The site on this TfoX/Sxy family competence regulator from Pseudomonadota posed a mixed chemical problem. Aromatic rings, which favor burial, lay beside arginines and lysines, whose charged tips need water or a polar partner. A series of nanobody variants was ranked against this surface, each compared with the current lead, the best design up to that step. All structures and binding outcomes described here were computed, and none was measured.

Target sequence: MSLDTARARALEIAIQLGSLGTITVSRFFGGAALLADGVQFAFVIKGSLYLRVNEESRPAFEALGAAPFSYAGRSKSVTVASYYEAPAEIVDDADELRNWAARSRQAALAALTRKPRPKRQRWG

Starting nanobody sequence: EVQLVESGGRLVRTGGSLRLSCAASGSTDSFYGEGWFRQAPGKEREVVALIEFGDGDTWHADFVKGRFTISRDNAKNTVYLQMNSLKPEDTAVYYCAAYDGLTDVMYWGQGTQVTVSS

The predicted pose of the binder on its target:
Amino acid sequence: MSLDTARARALEIAIQLGSLGTITVSRFFGGAALLADGVQFAFVIKGSLYLRVNEESRPAFEALGAAPFSYAGRSKSVTVASYYEAPAEIVDDADELRNWAARSRQAALAALTRKPRPKRQRWG
Amino acid sequence: EVQLVESGGRLVRTGGSLRLSCAASGSTDSFYGEGWFRQAPGKEREVVALIEFGDGDTWHADFVKGRFTISRDNAKNTVYLQMNSLKPEDTAVYYCAAYDGLTDVMYWGQGTQVTVSS
Repeated sequence: MSLDTARARALEIAIQLGSLGTITVSRFFGGAALLADGVQFAFVIKGSLYLRVNEESRPAFEALGAAPFSYAGRSKSVTVASYYEAPAEIVDDADELRNWAARSRQAALAALTRKPRPKRQRWG
Repeated sequence: EVQLVESGGRLVRTGGSLRLSCAASGSTDSFYGEGWFRQAPGKEREVVALIEFGDGDTWHADFVKGRFTISRDNAKNTVYLQMNSLKPEDTAVYYCAAYDGLTDVMYWGQGTQVTVSS
């Protein structure tokens, strides 16, 4: 999936999620990140939507058989435990997508309040 | 500790060429990819080119297509930006950045100045 295609898909998803606040889309390497009021809670890479999880929400994703985002690093496989692929059942159901995205938005906000101060830019 | 160090920025004439280097040190095994960004005085930082480490996929902004090429030397742990047909509009501080998915952290270098004169 090209960067332009990932951005287009992220914008379509952002329209569906307008009830969660101001949703913006920014670049995420070969994909696109979704942000709610400036806080990243999701991204689209290679045709898949990934949603932020935390300890409260992760078991529900795993119960659906969802897997965390992973990729081939320089010398080994890398797993990004804070983001899980949204299964087609969620992505294709507008109400489920909104419900799960709202949970992901909350998980992303909670992660910010746990840090003593935010020093990192996720996407720039 | 991860560090990114840009080098190669200098004064060049319009139409000239320049190669920027971004040397990474520290634990880089979990990088998803790297990119080049630039910022001119009084302007917002903008992405120039990106490279993903797994597939080697690259992306270049439209304003540099055909002129700039991002590449990587895995043995040297270095990412390059080959800049050809330089224009005064390319004058900026160029930054490299990398995403580490294991820690979910974006790292930035301190930048290297490129100045293109008439």

Numbering runs sequentially along each chain and follows no antibody scheme. Every change was made in the binder.

## Step 1: p.Phe31Tyr + p.Gly101Lys

Binder Phe31 in CDR1 grazed target Tyr71 and Gly73, while Gly101 in CDR3 hydrogen-bonded through its backbone to the same tyrosine. The pair of changes was predicted to weaken affinity greatly, and the starting design remained the current lead. No reliable pose emerged. Lysine may have crowded a close backbone approach, although its effect was not isolated.

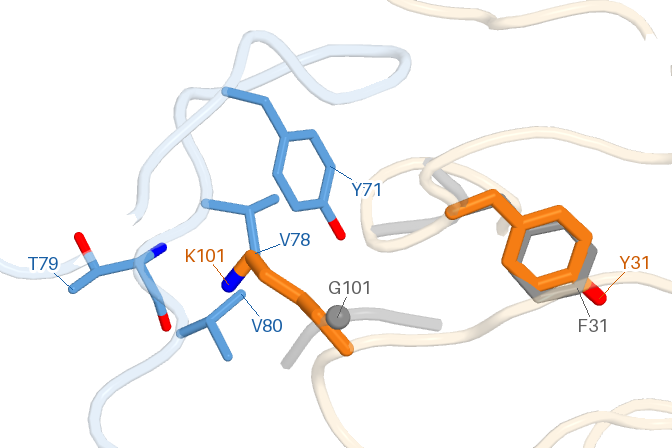
p.Gly101Lys + p.Phe31Tyr overlaid on the earlier pose near target Tyr71, Val78, Thr79 and Val80, with old side chains gray, new ones orange and target residues blue. These views use one predicted model apiece and draw its polar contacts as dashes; the description keeps to bonds found in a majority of the models.

## Step 2: p.Gly33Tyr + p.Met106Asp

Binder Gly33 in CDR1 lightly touched target Phe29, and Met106 in CDR3 rested against target Gln121, Arg122 and Trp123. Modelled binding was severely impaired. The new Tyr33 reached Phe29, but binder Tyr32 lost that ring, and binder Glu52 lost its hydrogen bond to the target Gly30 backbone. Asp106 only skimmed target Arg120. Both crowding and lost nonpolar contact could have contributed.

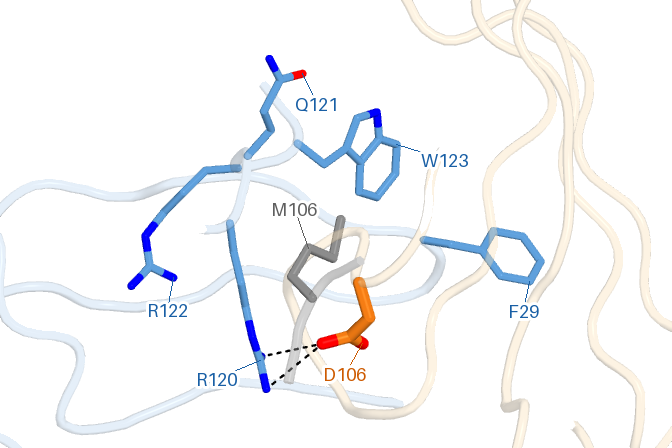
p.Met106Asp with target Phe29 and Arg120 through Trp123.

## Step 3: p.Gly33His

Binder Gly33, at the edge of target Phe29, was now changed alone. Predicted affinity stood far below that of the current lead. The variant could not be placed reliably, suggesting, as in step 2, too little room for a ring here.

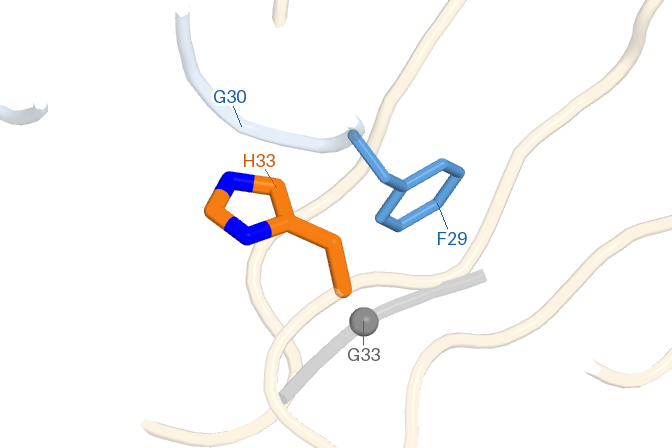
p.Gly33His beside target Phe29 and Gly30.

## Step 4: p.Phe31Leu + p.Thr103Ser

Binder Phe31 brushed target Tyr71 and Gly73, whereas Thr103 in CDR3 had no steady partner. These changes left computed affinity about as it was and were not carried forward. Leu31 formed a main-chain hydrogen bond with target Arg74, and binder Ser103 remained unengaged. Neither original side chain appeared essential.

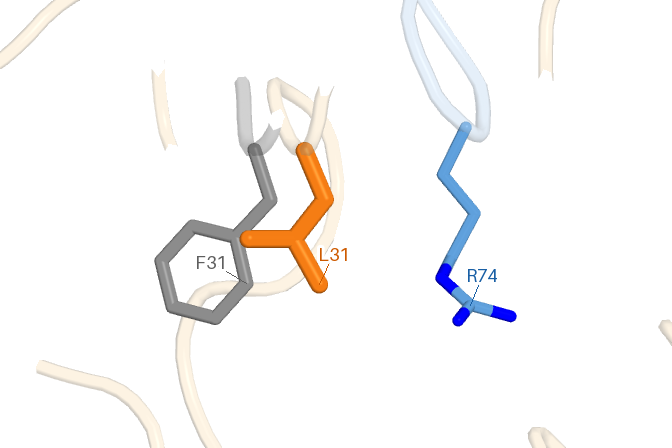
p.Phe31Leu beside target Arg74.

## Step 5: p.Asp55Tyr + p.Tyr99Arg

Binder Asp55 in CDR2 formed a salt bridge with target Lys46, and Tyr99 in CDR3 lay against target Phe28, Phe29 and Trp123. Predicted binding was greatly impaired, with no dependable pose. Placing a charge among aromatic rings was a plausible cause, but so was removing the salt bridge.

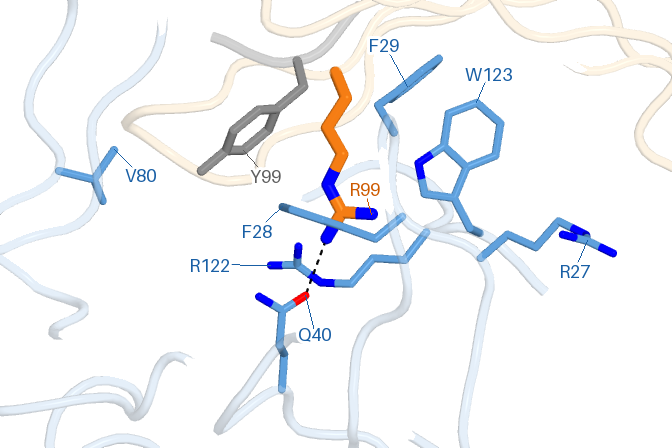
p.Tyr99Arg among target residues including Phe28, Phe29 and Trp123.

## Step 6: p.Tyr32Ile

Binder Tyr32 in CDR1 nestled among target Phe29, Ile45, Phe69 and Tyr71. Expected affinity after the change fell below that of the current lead. Isoleucine retained only Tyr71, and a new contact between binder Met106 and target Phe29 did not compensate. The shorter, branched side chain probably could not span this hydrophobic patch.

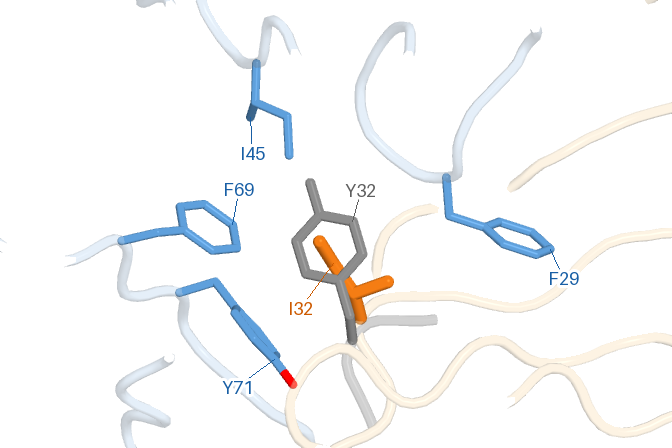
p.Tyr32Ile with target Phe29, Ile45, Phe69 and Tyr71.

## Step 7: p.Asp29Trp

Binder Asp29 in CDR1 hydrogen-bonded to target Ser75 and, backbone to backbone, to target Arg74. The change improved predicted affinity, and this variant became the current lead. Trp29 kept the backbone bond and lay against target Lys76 and Val78, while binder Asp104 gained a hydrogen bond to target Ser82. Covering the valine and the lysine's aliphatic stem with an indole likely outweighed the lost polar contact.

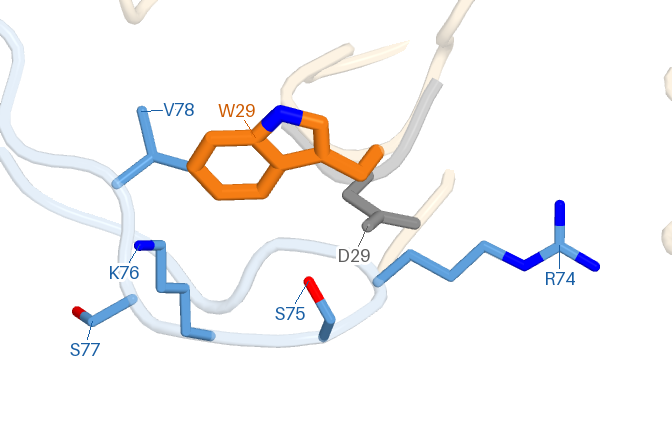
p.Asp29Trp alongside target Arg74 through Val78.

## Step 8: p.Asp104Asn

In the current lead, binder Asp104 in CDR3 formed a salt bridge with target Arg52 and a hydrogen bond with target Ser82. Modelled binding was impaired by the change. Asn104 held no steady contact, and the pose shifted. Because asparagine is similar in size but neutral, the negative charge was probably what mattered.

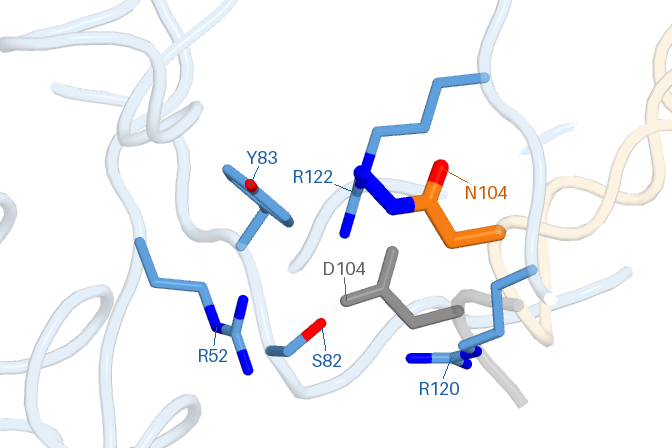
p.Asp104Asn with target Arg52, Ser82, Tyr83, Arg120 and Arg122.

## Step 9: p.Met106Gly

Binder Met106 leaned on target Trp123. Computed affinity after its replacement stood far below that of the current lead. Gly106 merely grazed target Gln121, and the binder moved. It gained contacts with target Arg74 and Lys46 but lost others with target Arg27, Gly30 and Arg52. Bulk against Trp123 seemed to help hold the whole pose.

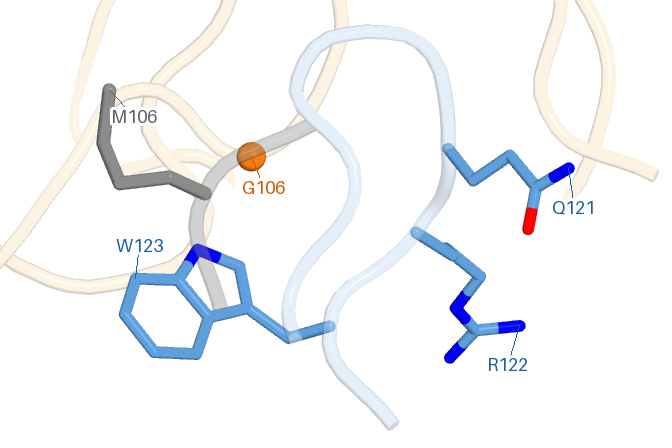
p.Met106Gly near target Gln121, Arg122 and Trp123.

## Step 10: p.Thr28Gln + p.Tyr32Pro + p.Met106Val

Binder Thr28 in CDR1 skimmed target Arg74, binder Tyr32 occupied the hydrophobic patch, and binder Met106 met target Trp123. Together the changes were predicted to weaken affinity sharply. No trustworthy pose resulted. Proline removed a well-packed ring and may have distorted the loop, while valine offered less reach, but their shares could not be separated.

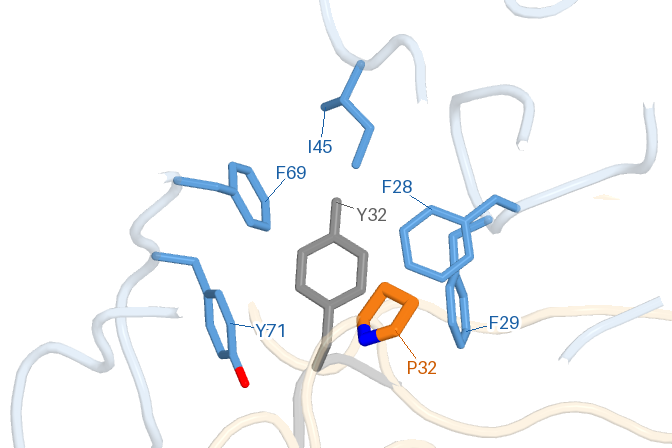
p.Tyr32Pro overlaid on the earlier pose with target Phe28, Phe29, Ile45, Phe69 and Tyr71.

## Step 11: p.Trp29Asp + p.Met106Gly

Binder Trp29 covered target Lys76 and Val78, and binder Met106 contacted target Trp123. Predicted binding was heavily impaired. Asp29 regained hydrogen bonding to target Ser75, Gly106 had no steady partner, and the pose shifted. Consistent with steps 7 and 9, polar contacts apparently could not replace the packing of these larger side chains.

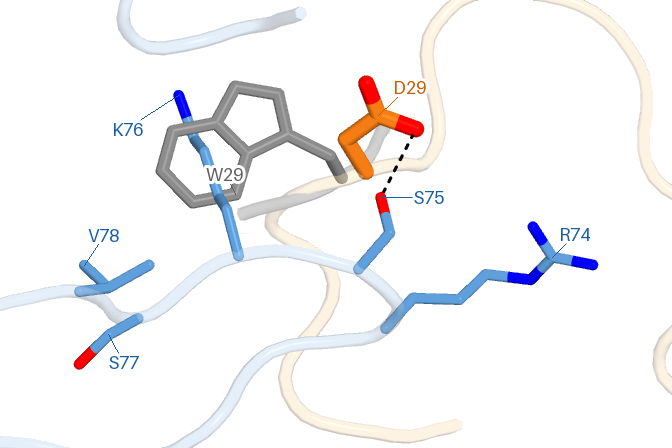
p.Trp29Asp alongside target Arg74 through Val78.

## Step 12: p.Val105Arg + p.Met106Tyr

In the current lead's CDR3, Val105 lacked a steady contact and Met106 lay on target Trp123. Modelled affinity rose above that of the current lead, and both changes were kept. Tyr106 packed against target Gln121, Arg122 and Trp123 and hydrogen-bonded to target Gln40, whereas binder Arg105 only brushed target Arg117 and Gln121. Binder Tyr32, Phe37 and Ala97 gained contacts with target Phe28, Gly124 and Trp123, respectively. A hydroxyl-bearing ring plausibly suited this partly polar site, although neither change was tested alone.

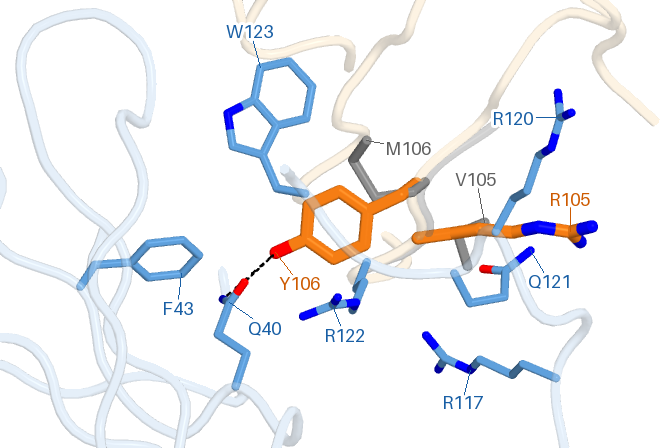
p.Met106Tyr + p.Val105Arg with target Gln40, Phe43, Arg117 and Arg120 through Trp123.

## Step 13: p.Trp29Met + p.Asp100Leu

Binder Trp29 rested on target Lys76 and Val78, while Asp100 in CDR3 grazed target Tyr71. The pair greatly weakened expected affinity. Met29 kept Lys76 but lost Val78, and Leu100 still only grazed Tyr71. The pose shifted, adding contacts at target Ala72 and Arg74 and shedding others at target Arg27, Phe28 and Gly124. Lost indole packing or an altered CDR3 shape may have been responsible.

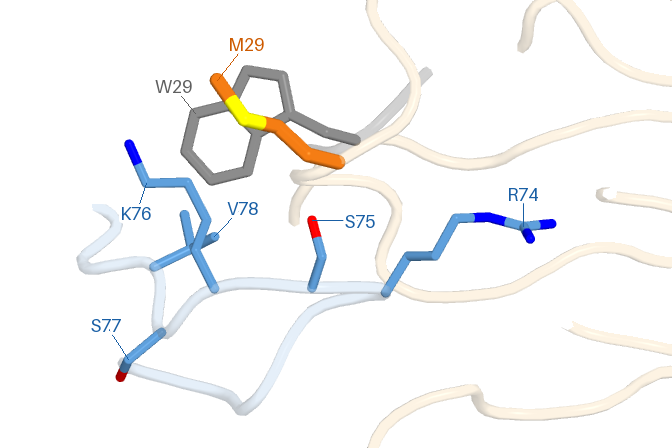
p.Trp29Met alongside target Arg74 through Val78.

## Step 14: p.Gly35His + p.Asp100Glu

Binder Gly35 in CDR1 and Asp100 made marginal contact with target Trp123 and Tyr71, respectively. Computed binding was severely impaired, and no reliable pose was found. Histidine may have obstructed Trp123, though the longer acid could also have disturbed CDR3.

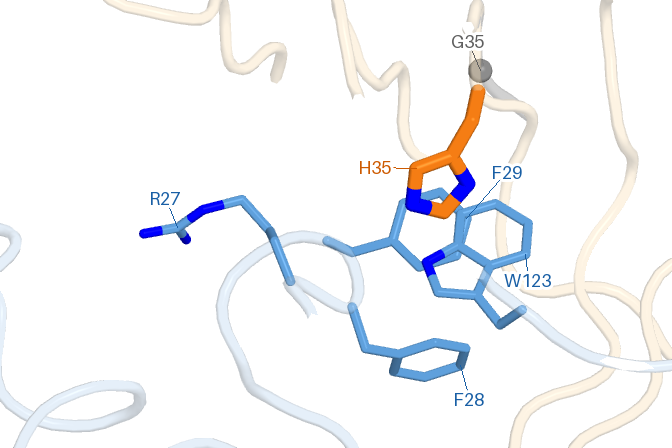
p.Gly35His overlaid on the earlier pose with target Arg27, Phe28, Phe29 and Trp123.

## Step 15: p.Glu34Ile + p.Glu52Ile + p.Leu102Tyr

Binder Glu34 in CDR1 brushed target Phe29, while Glu52 in CDR2 pressed against that ring and hydrogen-bonded to the target Gly30 backbone. Leu102 in CDR3 skimmed target Tyr71, Val78 and Thr79. Predicted affinity stood above that of the current lead, and all three changes were kept.

Ile52 still packed against target Phe29, while binder Ile34 and Tyr102 made only light contact. Binder Asp104 gained a salt bridge and a backbone hydrogen bond with target Lys115, although the step 12 gains at binder Tyr32 and Ala97 were lost. Removing charges beside an aromatic ring may have eased its burial, but the contacts did not single out a cause.

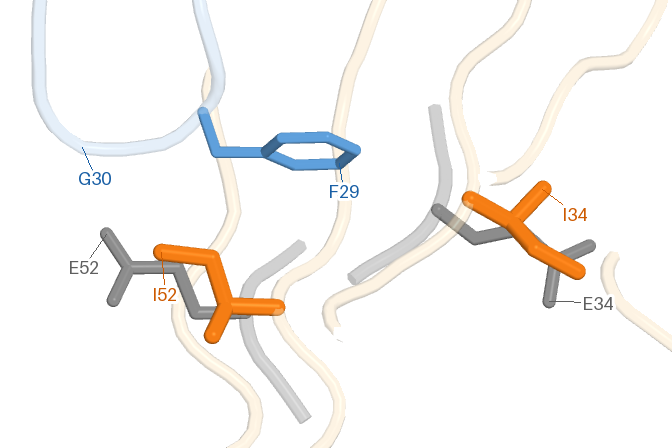
p.Glu52Ile + p.Glu34Ile beside target Phe29 and Gly30.

## Overall design and target preferences

The best design combined p.Asp29Trp + p.Glu34Ile + p.Glu52Ile + p.Leu102Tyr + p.Val105Arg + p.Met106Tyr. Its predicted binding ranked far above that of the start, with a confidently modelled interface.

Final nanobody sequence: EVQLVESGGRLVRTGGSLRLSCAASGSTWSFYGIGWFRQAPGKEREVVALIIFGDGDTWHADFVKGRFTISRDNAKNTVYLQMNSLKPEDTAVYYCAAYDGYTDRYYWGQGTQVTVSS

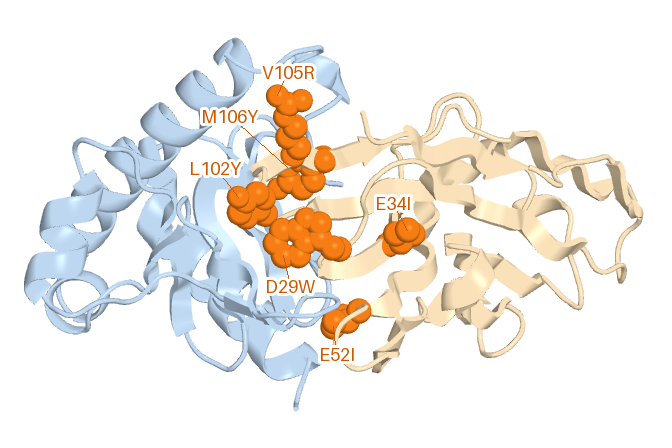
The whole final complex, with the target pale blue, the binder pale orange and side chains differing from the start as orange spheres.

The predictions favored an interface carried by aromatic binder residues: Trp29 over target Lys76 and Val78, Tyr32 among target Phe29, Ile45, Phe69 and Tyr71, and Tyr106 against target Trp123 with a hydrogen bond to target Gln40. They also favored an acid at binder position 104, facing target Arg52 and Lys115. Support for binder Tyr106, for binder Tyr99 on target Phe28, and for nonpolar binder residues 34 and 52 beside target Phe29 came from combined changes.

Binder positions 31 and 103 tolerated modest substitutions. The predictions argued against trimming binder residues 32 or 106, neutralizing 104, or putting a ring in place of Gly33. Less certainly, they disfavored enlarging binder Gly35 or Gly101 and replacing binder Asp100.